# Nanobody mutations against the HlyB peptidase domain

## Starting design

The starting design was a 119-residue nanobody modelled against helices and strands of the peptidase C39 domain of Escherichia coli HlyB, the alpha-hemolysin translocation ATP-binding protein.

Target: SCHKIDYGLYALEILAQYHNVSVNPEEIKHRFDTDGTGLGLTSWLLAAKSLELKVKQVKKTIDRLNFIFLPALVWREDGRHFILTKISKEVNRYLIFDLEQRNPRVLEQSEFEALYQGHIILI

Starting nanobody: DVQLVESGGGLVQAGGSLRLSCAASGFTGRIFYDYWGRQAPGKGREWVSGILVAIGDPAYASSVKGRFTISRDNAKNTLYLQMNNLKPEDTALYYCAKGVVRDDGEDYWGQGTQVTVSS

The predicted pose of the binder on its target:
């Protein structure tokens, strides 16, 4: 059978722990994933705030990403979120952590443009 | 002042084992992701295995899954790669890398340690 992975919850676990905040993923799931389909944007923000993380969802064009604090969570409507960890201005490259593959990837400008939908969560 | 020093490479027969180490010093930022890559002669760089430092979550390239094990000693700031059942196609320069959030935007890389697997 197929088990659907909640990449939002996984990202919350990673980013919270990066900021020295412990996460019980089963408790978060119980409290904030009321329909069992994974965390939506509102539920994700509420879950992060319940952990006392300072989070802000913003809408930014790619040319304005150069001045944000990283790592940040790139939010996608299809649930295939990823973590943006670096932007290399010299070569227009984006280093991400791919939550599905569990590895870093270097994206060229066109690749990042294809994945980025304008929504990013700052932590 | 950041230094990454790999060790543990060498010549080994197919089916054998090696354990690579990567000692790190001089870091001022938080390490997000610790990983091993390799570069075989005439080929591009290939990601091999990595570990998310915050949660200890390992991942592996499909070519090495089940044969290689990544681990980290947080107290010594040392990354390990246990390589079992080595094959000639594993022959490569193995390097460690650390993904930190840094203002200069570059990953930190070691010089690499050569692994040669004879048939």
């Amino acid at each position: 059978s197929c088990h659907k992975i909640d990449y939002g919850l996984y990202a919350l676990e990673i980013l919270a722990q990066y900021h020295n905040v412990s996460v019980n993923p089963e408790e978060i799931k119980h409290r904030f994933d009321t329909d069992g389909t994974g965390l939506g944007l509102t539920s994700w923000l509420l879950a992060a705030k319940s952990l006392e993380l300072k989070v802000k969802q913003v809408k930014k064009t790619i040319d304005r990403l150069n001045f944000i604090f990283l790592p940040a969570l790139v939010w996608r409507e299809d649930g295939r979120h990823f973590i943006l960890t670096k932007i290399s201005k010299e070569v227009n490259r984006y280093l991400i952590f791919d939550l599905e593959q569990r590895n870093p990837r270097v994206l060229e400008q066109s690749e990042f443009e294809a994945l980025y939908q304008g929504h990013i969560i700052l932590i | 002042d950041v230094q990454l020093v790999e060790s543990g490479g060498g010549l080994v027969q197919a089916g054998g084992s090696l354990r690579l180490s990567c000692a790190a010093s001089g870091f001022t930022g938080r390490i997000f992701y610790d990983y091993w890559g390799r570069q075989a002669p005439g080929k591009g760089r290939e990601w091999v295995s990595g570990i998310l430092v915050a949660i200890g979550d390992p991942a592996y390239a499909s070519s090495v899954k089940g044969r290689f094990t990544i681990s980290r000693d947080n107290a010594k700031n040392t990354l390990y790669l246990q390589m079992n059942n080595l094959k000639p196609e594993d022959t490569a320069l193995y390097y460690c890398a650390k993904g930190v959030v840094r203002d200069d935007g570059e990953d930190y890389w070691g010089q690499g340690t050569q692994v040669t697997v004879s048939s």

All structures and binding changes were computed predictions, not laboratory measurements. Numbering was sequential along each chain, without an antibody scheme.

In CDR1, Phe32 lay among target Ile14, Tyr18, Pro71, Ile83, Thr85 and Phe97, while Tyr33 hydrogen-bonded to the backbone of target Arg102. CDR2 covered the target helix around Ile14, and its Asp57 formed a salt bridge with target Arg102. CDR3 reached target Tyr18 and Lys86. Each trial modified the best design so far, called the template.

## Trial 1: p.Phe32Asn/p.Gly105Asp

Binder Phe32 occupied the largely hydrophobic patch around target Ile14 and Phe97, and Gly105 grazed target Lys86. Computed binding went down sharply, leaving no reliable pose. A polar amide probably suited that patch poorly, although the added aspartate could also have contributed.

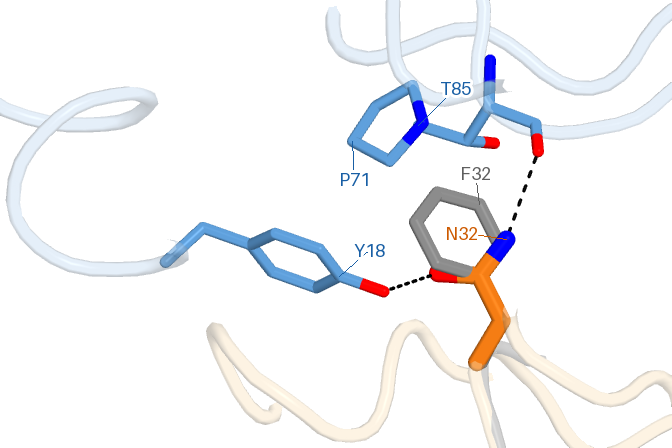
The p.Phe32Asn site with target Tyr18, Pro71 and Thr85 (old side chain gray, new orange, target blue). Dashes in these pictures mark polar contacts in a single prediction; the text goes by what most predictions agree on, which may be fewer bonds.

## Trial 2: p.Phe32Leu/p.Ala54Gly

Binder Phe32 spanned the same patch, and Ala54 rested against target Gln17. The pair was predicted to improve binding slightly and entered the template. Leu32 packed only against target Tyr18, and Gly54 scarcely reached target Gln17. Binder Arg30 gained a hydrogen bond to target His19, but Val100 lost one to target Lys86, so the contacts offered no clear explanation.

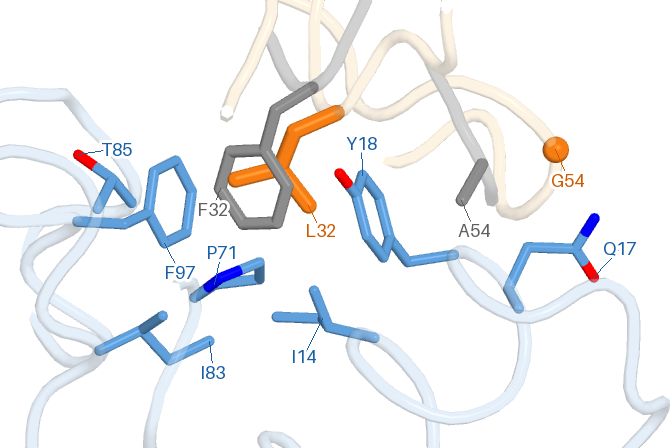
The p.Phe32Leu/p.Ala54Gly sites with target Ile14, Gln17, Tyr18 and Phe97.

## Trial 3: p.Leu32Phe/p.Gly54Ala/p.Glu106Asp

Binder Leu32 touched target Tyr18, while Gly54 and Glu106 skimmed target Gln17 and Lys86, respectively. The combination was predicted to be neutral, and the template stayed. Phe32 and Ala54 recovered most of their original packing, suggesting that broader contact here did not automatically help.

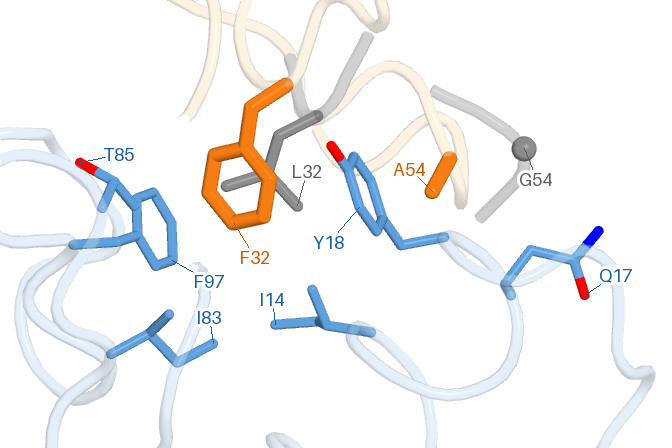
The p.Leu32Phe/p.Gly54Ala sites with target Ile14, Gln17, Tyr18 and Phe97.

## Trial 4: p.Ile31Thr/p.Gly99Leu

Binder Ile31 brushed target Tyr18, and Gly99 had no consistent partner. Computed binding went up, and both mutations were kept. Thr31 remained peripheral, whereas Leu99 reached target Leu95 and Phe97. Binder Tyr33 also regained its hydrogen bond. Covering hydrophobic strand residues plausibly helped, though neither mutation was tested alone.

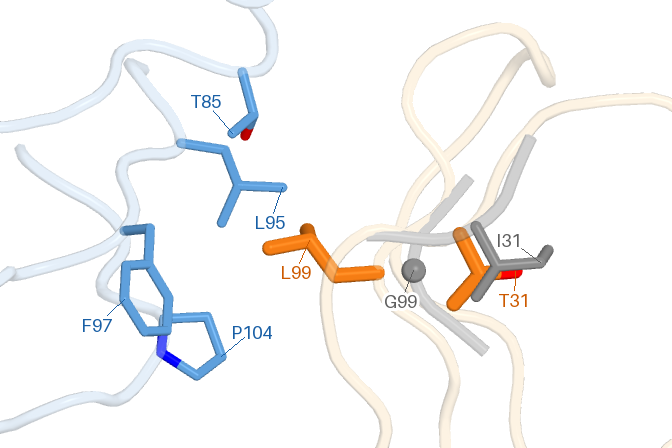
The p.Ile31Thr/p.Gly99Leu sites with target Thr85, Leu95, Phe97 and Pro104.

## Trial 5: p.Leu32Phe/p.Ile55Leu/p.Leu99Phe

Binder Leu32 contacted target Ile14, Tyr18 and Phe97; Ile55 met target Glu13, Ile14 and Gln17; Leu99 covered target Leu95 and Phe97. The variant was expected to be a weaker binder and was dropped. Phe32 and Leu55 kept the same partners, but Phe99 exchanged target Phe97 for Thr85. Side-chain shape may have mattered, since all three positions stayed hydrophobic.

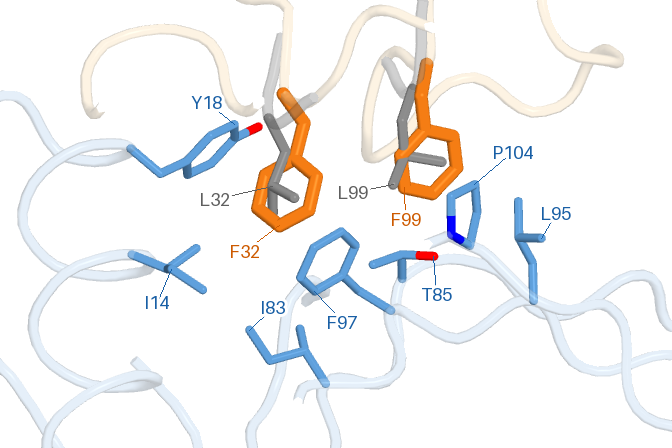
The p.Leu32Phe/p.Leu99Phe sites with target Ile14, Tyr18, Thr85, Leu95 and Phe97.

## Trial 6: p.Tyr35Phe/p.Ile55Tyr/p.Val101Tyr

Binder Tyr35 touched target Pro104, Ile55 lay along the target helix, and Val101 met target Tyr18, Leu70, Pro71 and Thr85. The set was predicted to be strongly deleterious. No dependable pose emerged, so crowding by the two new tyrosines remained only a possible cause.

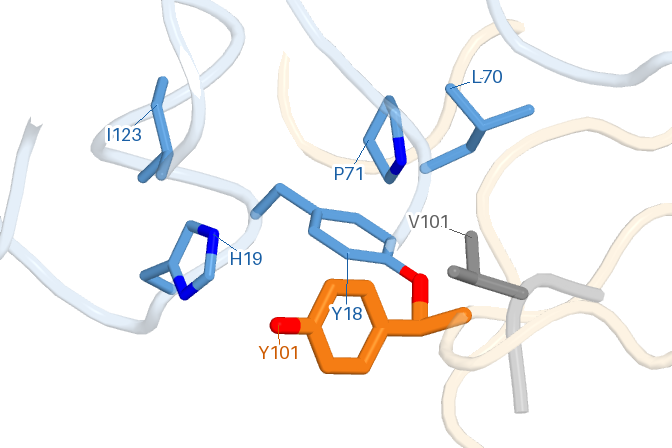
The p.Val101Tyr site with target Tyr18, His19, Leu70 and Pro71.

## Trial 7: p.Asp107Pro

Binder Asp107 by now only grazed target Leu95. Computed binding held steady, and the mutation was not adopted. Pro107 lightly touched target Lys86 and Leu95, suggesting that this edge position did not need a negative charge.

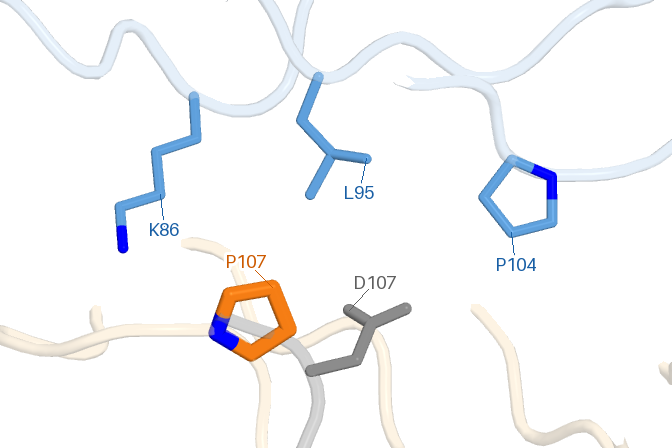
The p.Asp107Pro site with target Lys86, Leu95 and Pro104.

## Trial 8: p.Arg30Trp/p.Pro58Asp

Binder Arg30 leaned on target Tyr18 and hydrogen-bonded to its backbone, while Pro58 skimmed target Arg102. The predicted effect was neutral, leaving the template unchanged. Trp30 lay against target Gln17 and Tyr18 without that bond, and Asp58 formed no salt bridge. New packing may have offset the lost contacts.

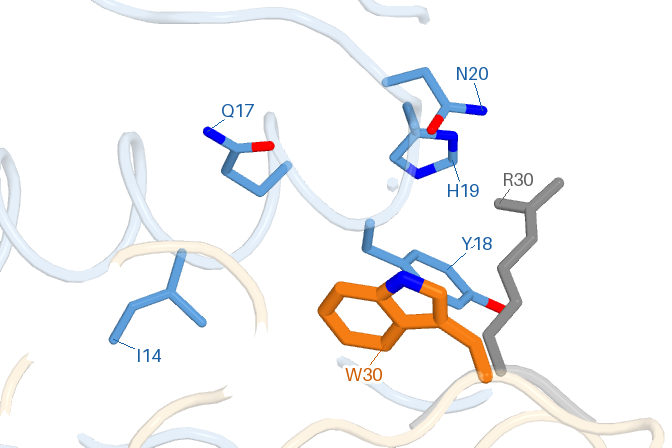
The p.Arg30Trp site with target Gln17, Tyr18 and His19.

## Trial 9: p.Tyr33Gln/p.Leu52Phe/p.Ile55Thr

Binder Tyr33 contacted target Phe97 and Arg102 through Pro104; Leu52 met target Tyr10, Ile14 and Phe97; Ile55 met target Glu13, Ile14 and Gln17. These mutations were predicted to impair binding severely, and the nanobody could not be placed reliably. Two smaller, polar residues and a bulkier one may together have disrupted the central packing.

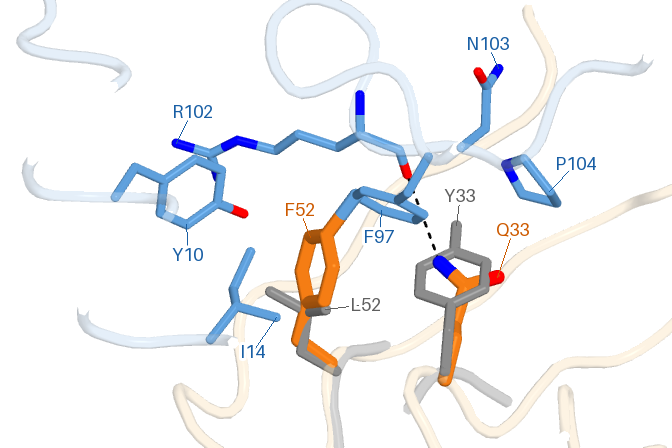
The p.Tyr33Gln/p.Leu52Phe sites with target Tyr10, Ile14, Phe97 and Arg102.

## Trial 10: p.Leu32Ser/p.Tyr35Leu

Binder Leu32 sat against target Ile14, Tyr18 and Phe97, and Tyr35 against target Pro104. Computed binding went down steeply, with no trustworthy pose. Losing either the hydrophobic cover or the aromatic ring against proline could have been responsible.

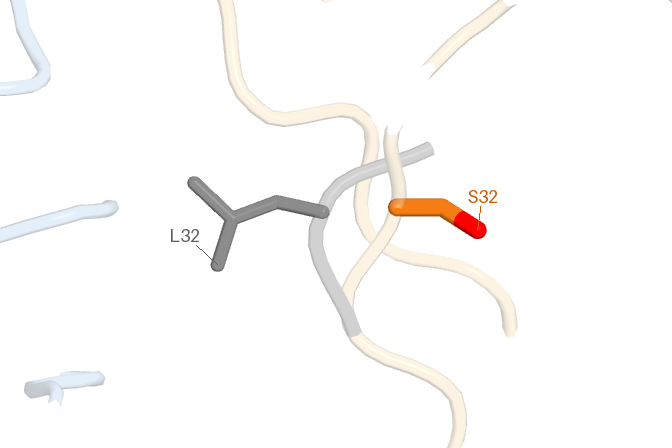
The binder's p.Leu32Ser site in close-up.

## Trial 11: p.Gly105Ser

Binder Gly105 hydrogen-bonded through its backbone to target Lys86. Serine was predicted to be slightly beneficial and joined the template. Ser105 made only glancing contact with that lysine, so the contacts did not explain the gain.

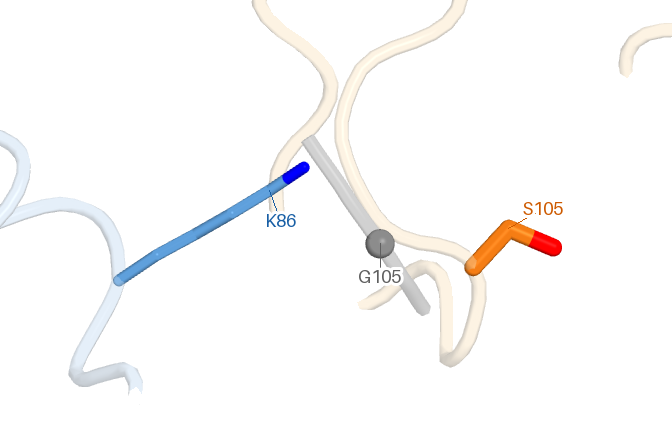
The p.Gly105Ser site with target Lys86.

## Trial 12: p.Arg30Gly

Binder Arg30 still packed against target Tyr18 and bonded to its backbone. Computed binding was essentially unchanged, and the template stayed. Gly30 hardly reached that tyrosine, while binder Leu99 regained target Phe97. The arginine's contacts appeared dispensable.

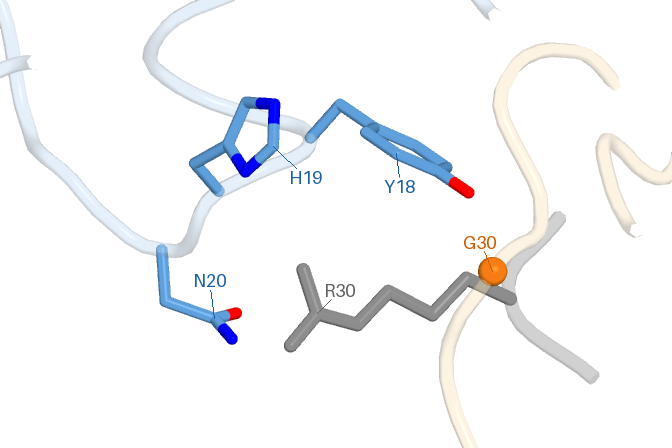
The p.Arg30Gly site with target Tyr18, His19 and Asn20.

## Trial 13: p.Arg30Gly/p.Leu52Ile

Binder Arg30 engaged target Tyr18, and Leu52 lay against target Tyr10, Ile14 and Phe97. This variant was expected to be a stronger binder and became the template. Ile52 kept the same partners and binder Leu32 gained target Ile83, although Asp57 lost its salt bridge. Because p.Arg30Gly alone had been neutral, the gain pointed to isoleucine, whose branching perhaps fitted better in this background.

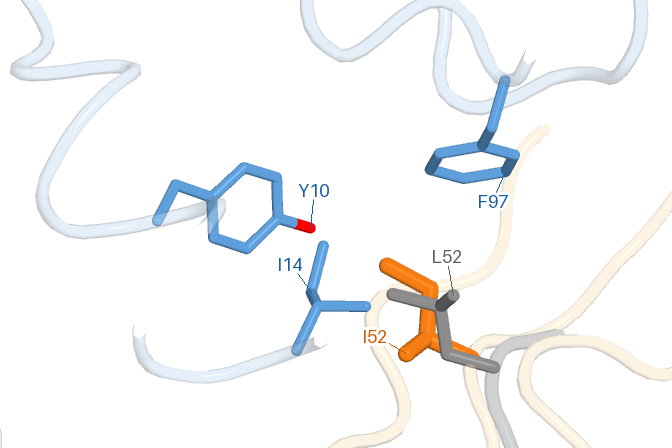
The p.Leu52Ile site with target Tyr10, Ile14 and Phe97.

## Trial 14: p.Leu32Ile/p.Ile55Phe/p.Val101Trp

Binder Leu32 touched target Ile14, Ile83 and Phe97; Ile55 met target Glu13 and Ile14; Val101 brushed target Tyr18. A large drop in computed binding followed, and the pose became uncertain. The larger rings or altered branching may have prevented a close fit.

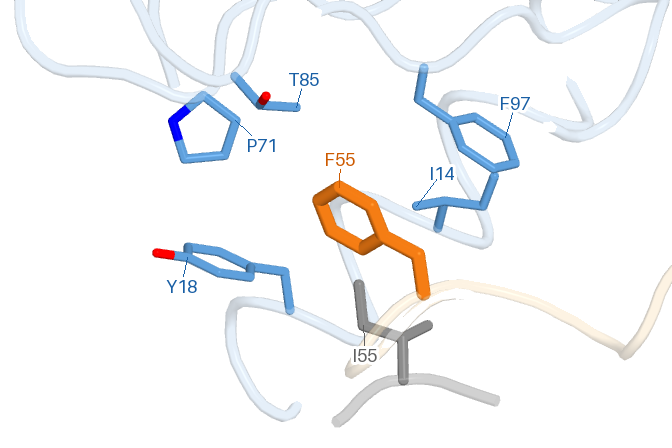
The p.Ile55Phe site with target Ile14, Tyr18 and Phe97.

## Trial 15: p.Pro58Thr/p.Asp107Pro

Binder Pro58 and Asp107 made marginal contact with target Arg102 and Leu95, respectively. The pair was predicted to be neutral and was set aside. The backbone of Thr58 hydrogen-bonded to target Arg102 and binder Asp57 recovered its salt bridge, while Pro107 had no stable partner. Packing lost by binder Leu99 and Val100 may have cancelled those gains.

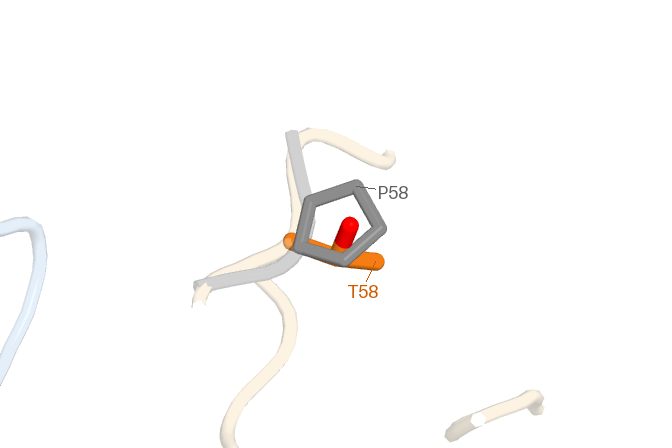
The binder's p.Pro58Thr site in close-up.

## Trial 16: p.Pro58Thr/p.Asp104Ser/p.Asp107Pro

Binder Pro58 and Asp107 had the same marginal contacts, and Asp104 had no persistent one. Computed binding went up, and all three mutations were carried forward. The Thr58 hydrogen bond and Asp57 salt bridge appeared again, this time without the packing losses, and Pro107 grazed target Lys86. Comparison with trial 15 implicated p.Asp104Ser in this background. Ser104 had no steady target contact, so it may have acted through CDR3 shape or charge.

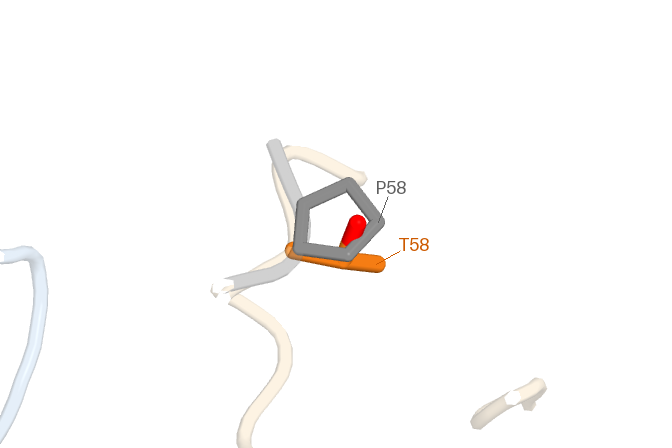
A close view of p.Pro58Thr on the binder.

## Trial 17: p.Tyr33Phe/p.Ile55Lys/p.Asp57Arg

Binder Tyr33 hydrogen-bonded to the backbone of target Arg102, Ile55 touched target Glu13 and Ile14, and Asp57 engaged target Tyr10 and Arg102. The combination was predicted to impair binding greatly and gave no credible pose. Possible causes were the missing hydroxyl, a charge beside target Ile14, and repulsion between the new arginine and target Arg102.

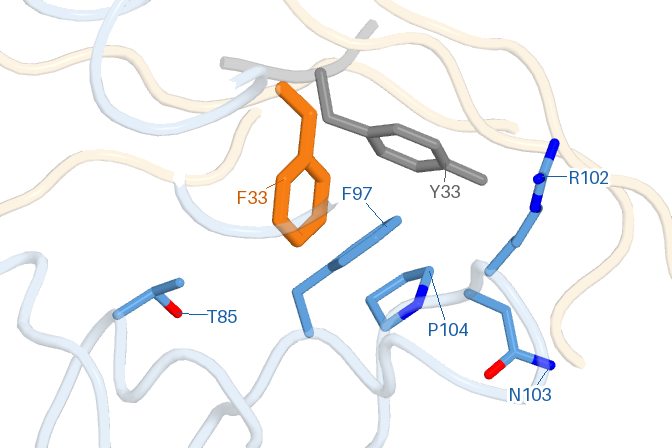
The p.Tyr33Phe site with target Phe97, Arg102 and Pro104.

## Final design

The trial 16 variant was the best overall and was expected to be a much stronger binder than the start. It carried p.Arg30Gly/p.Ile31Thr/p.Phe32Leu/p.Leu52Ile/p.Ala54Gly/p.Pro58Thr/p.Gly99Leu/p.Asp104Ser/p.Gly105Ser/p.Asp107Pro, and its interface was confidently predicted.

Final nanobody: DVQLVESGGGLVQAGGSLRLSCAASGFTGGTLYDYWGRQAPGKGREWVSGIIVGIGDTAYASSVKGRFTISRDNAKNTLYLQMNNLKPEDTALYYCAKLVVRDSSEPYWGQGTQVTVSS

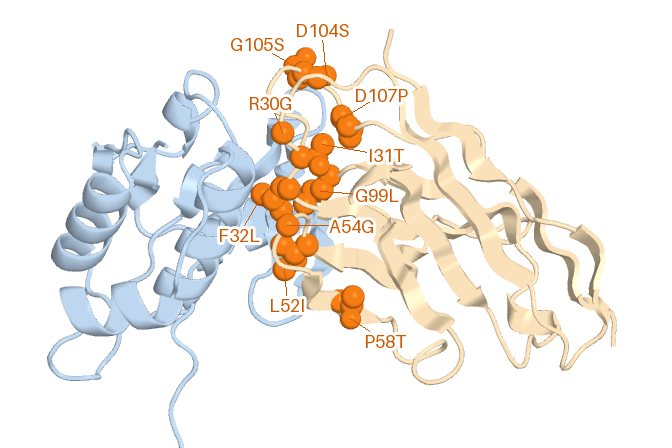
The final complex, with the target pale blue, the binder pale orange and side chains that differ from the start as orange spheres.

## What this target wanted from a binder

The predictions favored medium-sized aliphatic side chains over the hydrophobic surface around target Ile14 and Phe97: binder Leu32, Ile52 and Ile55, with Leu99 extending the cover to target Leu95. Beside these, the binder's aromatic Tyr33, Tyr35 and framework Trp47 surrounded target Pro104.

The favored polar contacts centered on target Arg102, which engaged binder Tyr33, the acidic Asp57 and the backbone of Thr58. In CDR3, Val100 and the binder's own Arg102 met target Tyr18, and Glu106 paired with target Lys86. Binder position 30 tolerated very different side chains, and serines were favored at 104 and 105 despite little direct contact.

The predictions disfavored combinations that put polar residues at binder positions 32 or 55, large rings at 52, 55, 99 or 101, or a positive charge at 57. Every variant that replaced binder Tyr33, Tyr35 or Ile55 also lowered computed binding. All these losses involved several mutations at once, so none could be assigned to a single residue.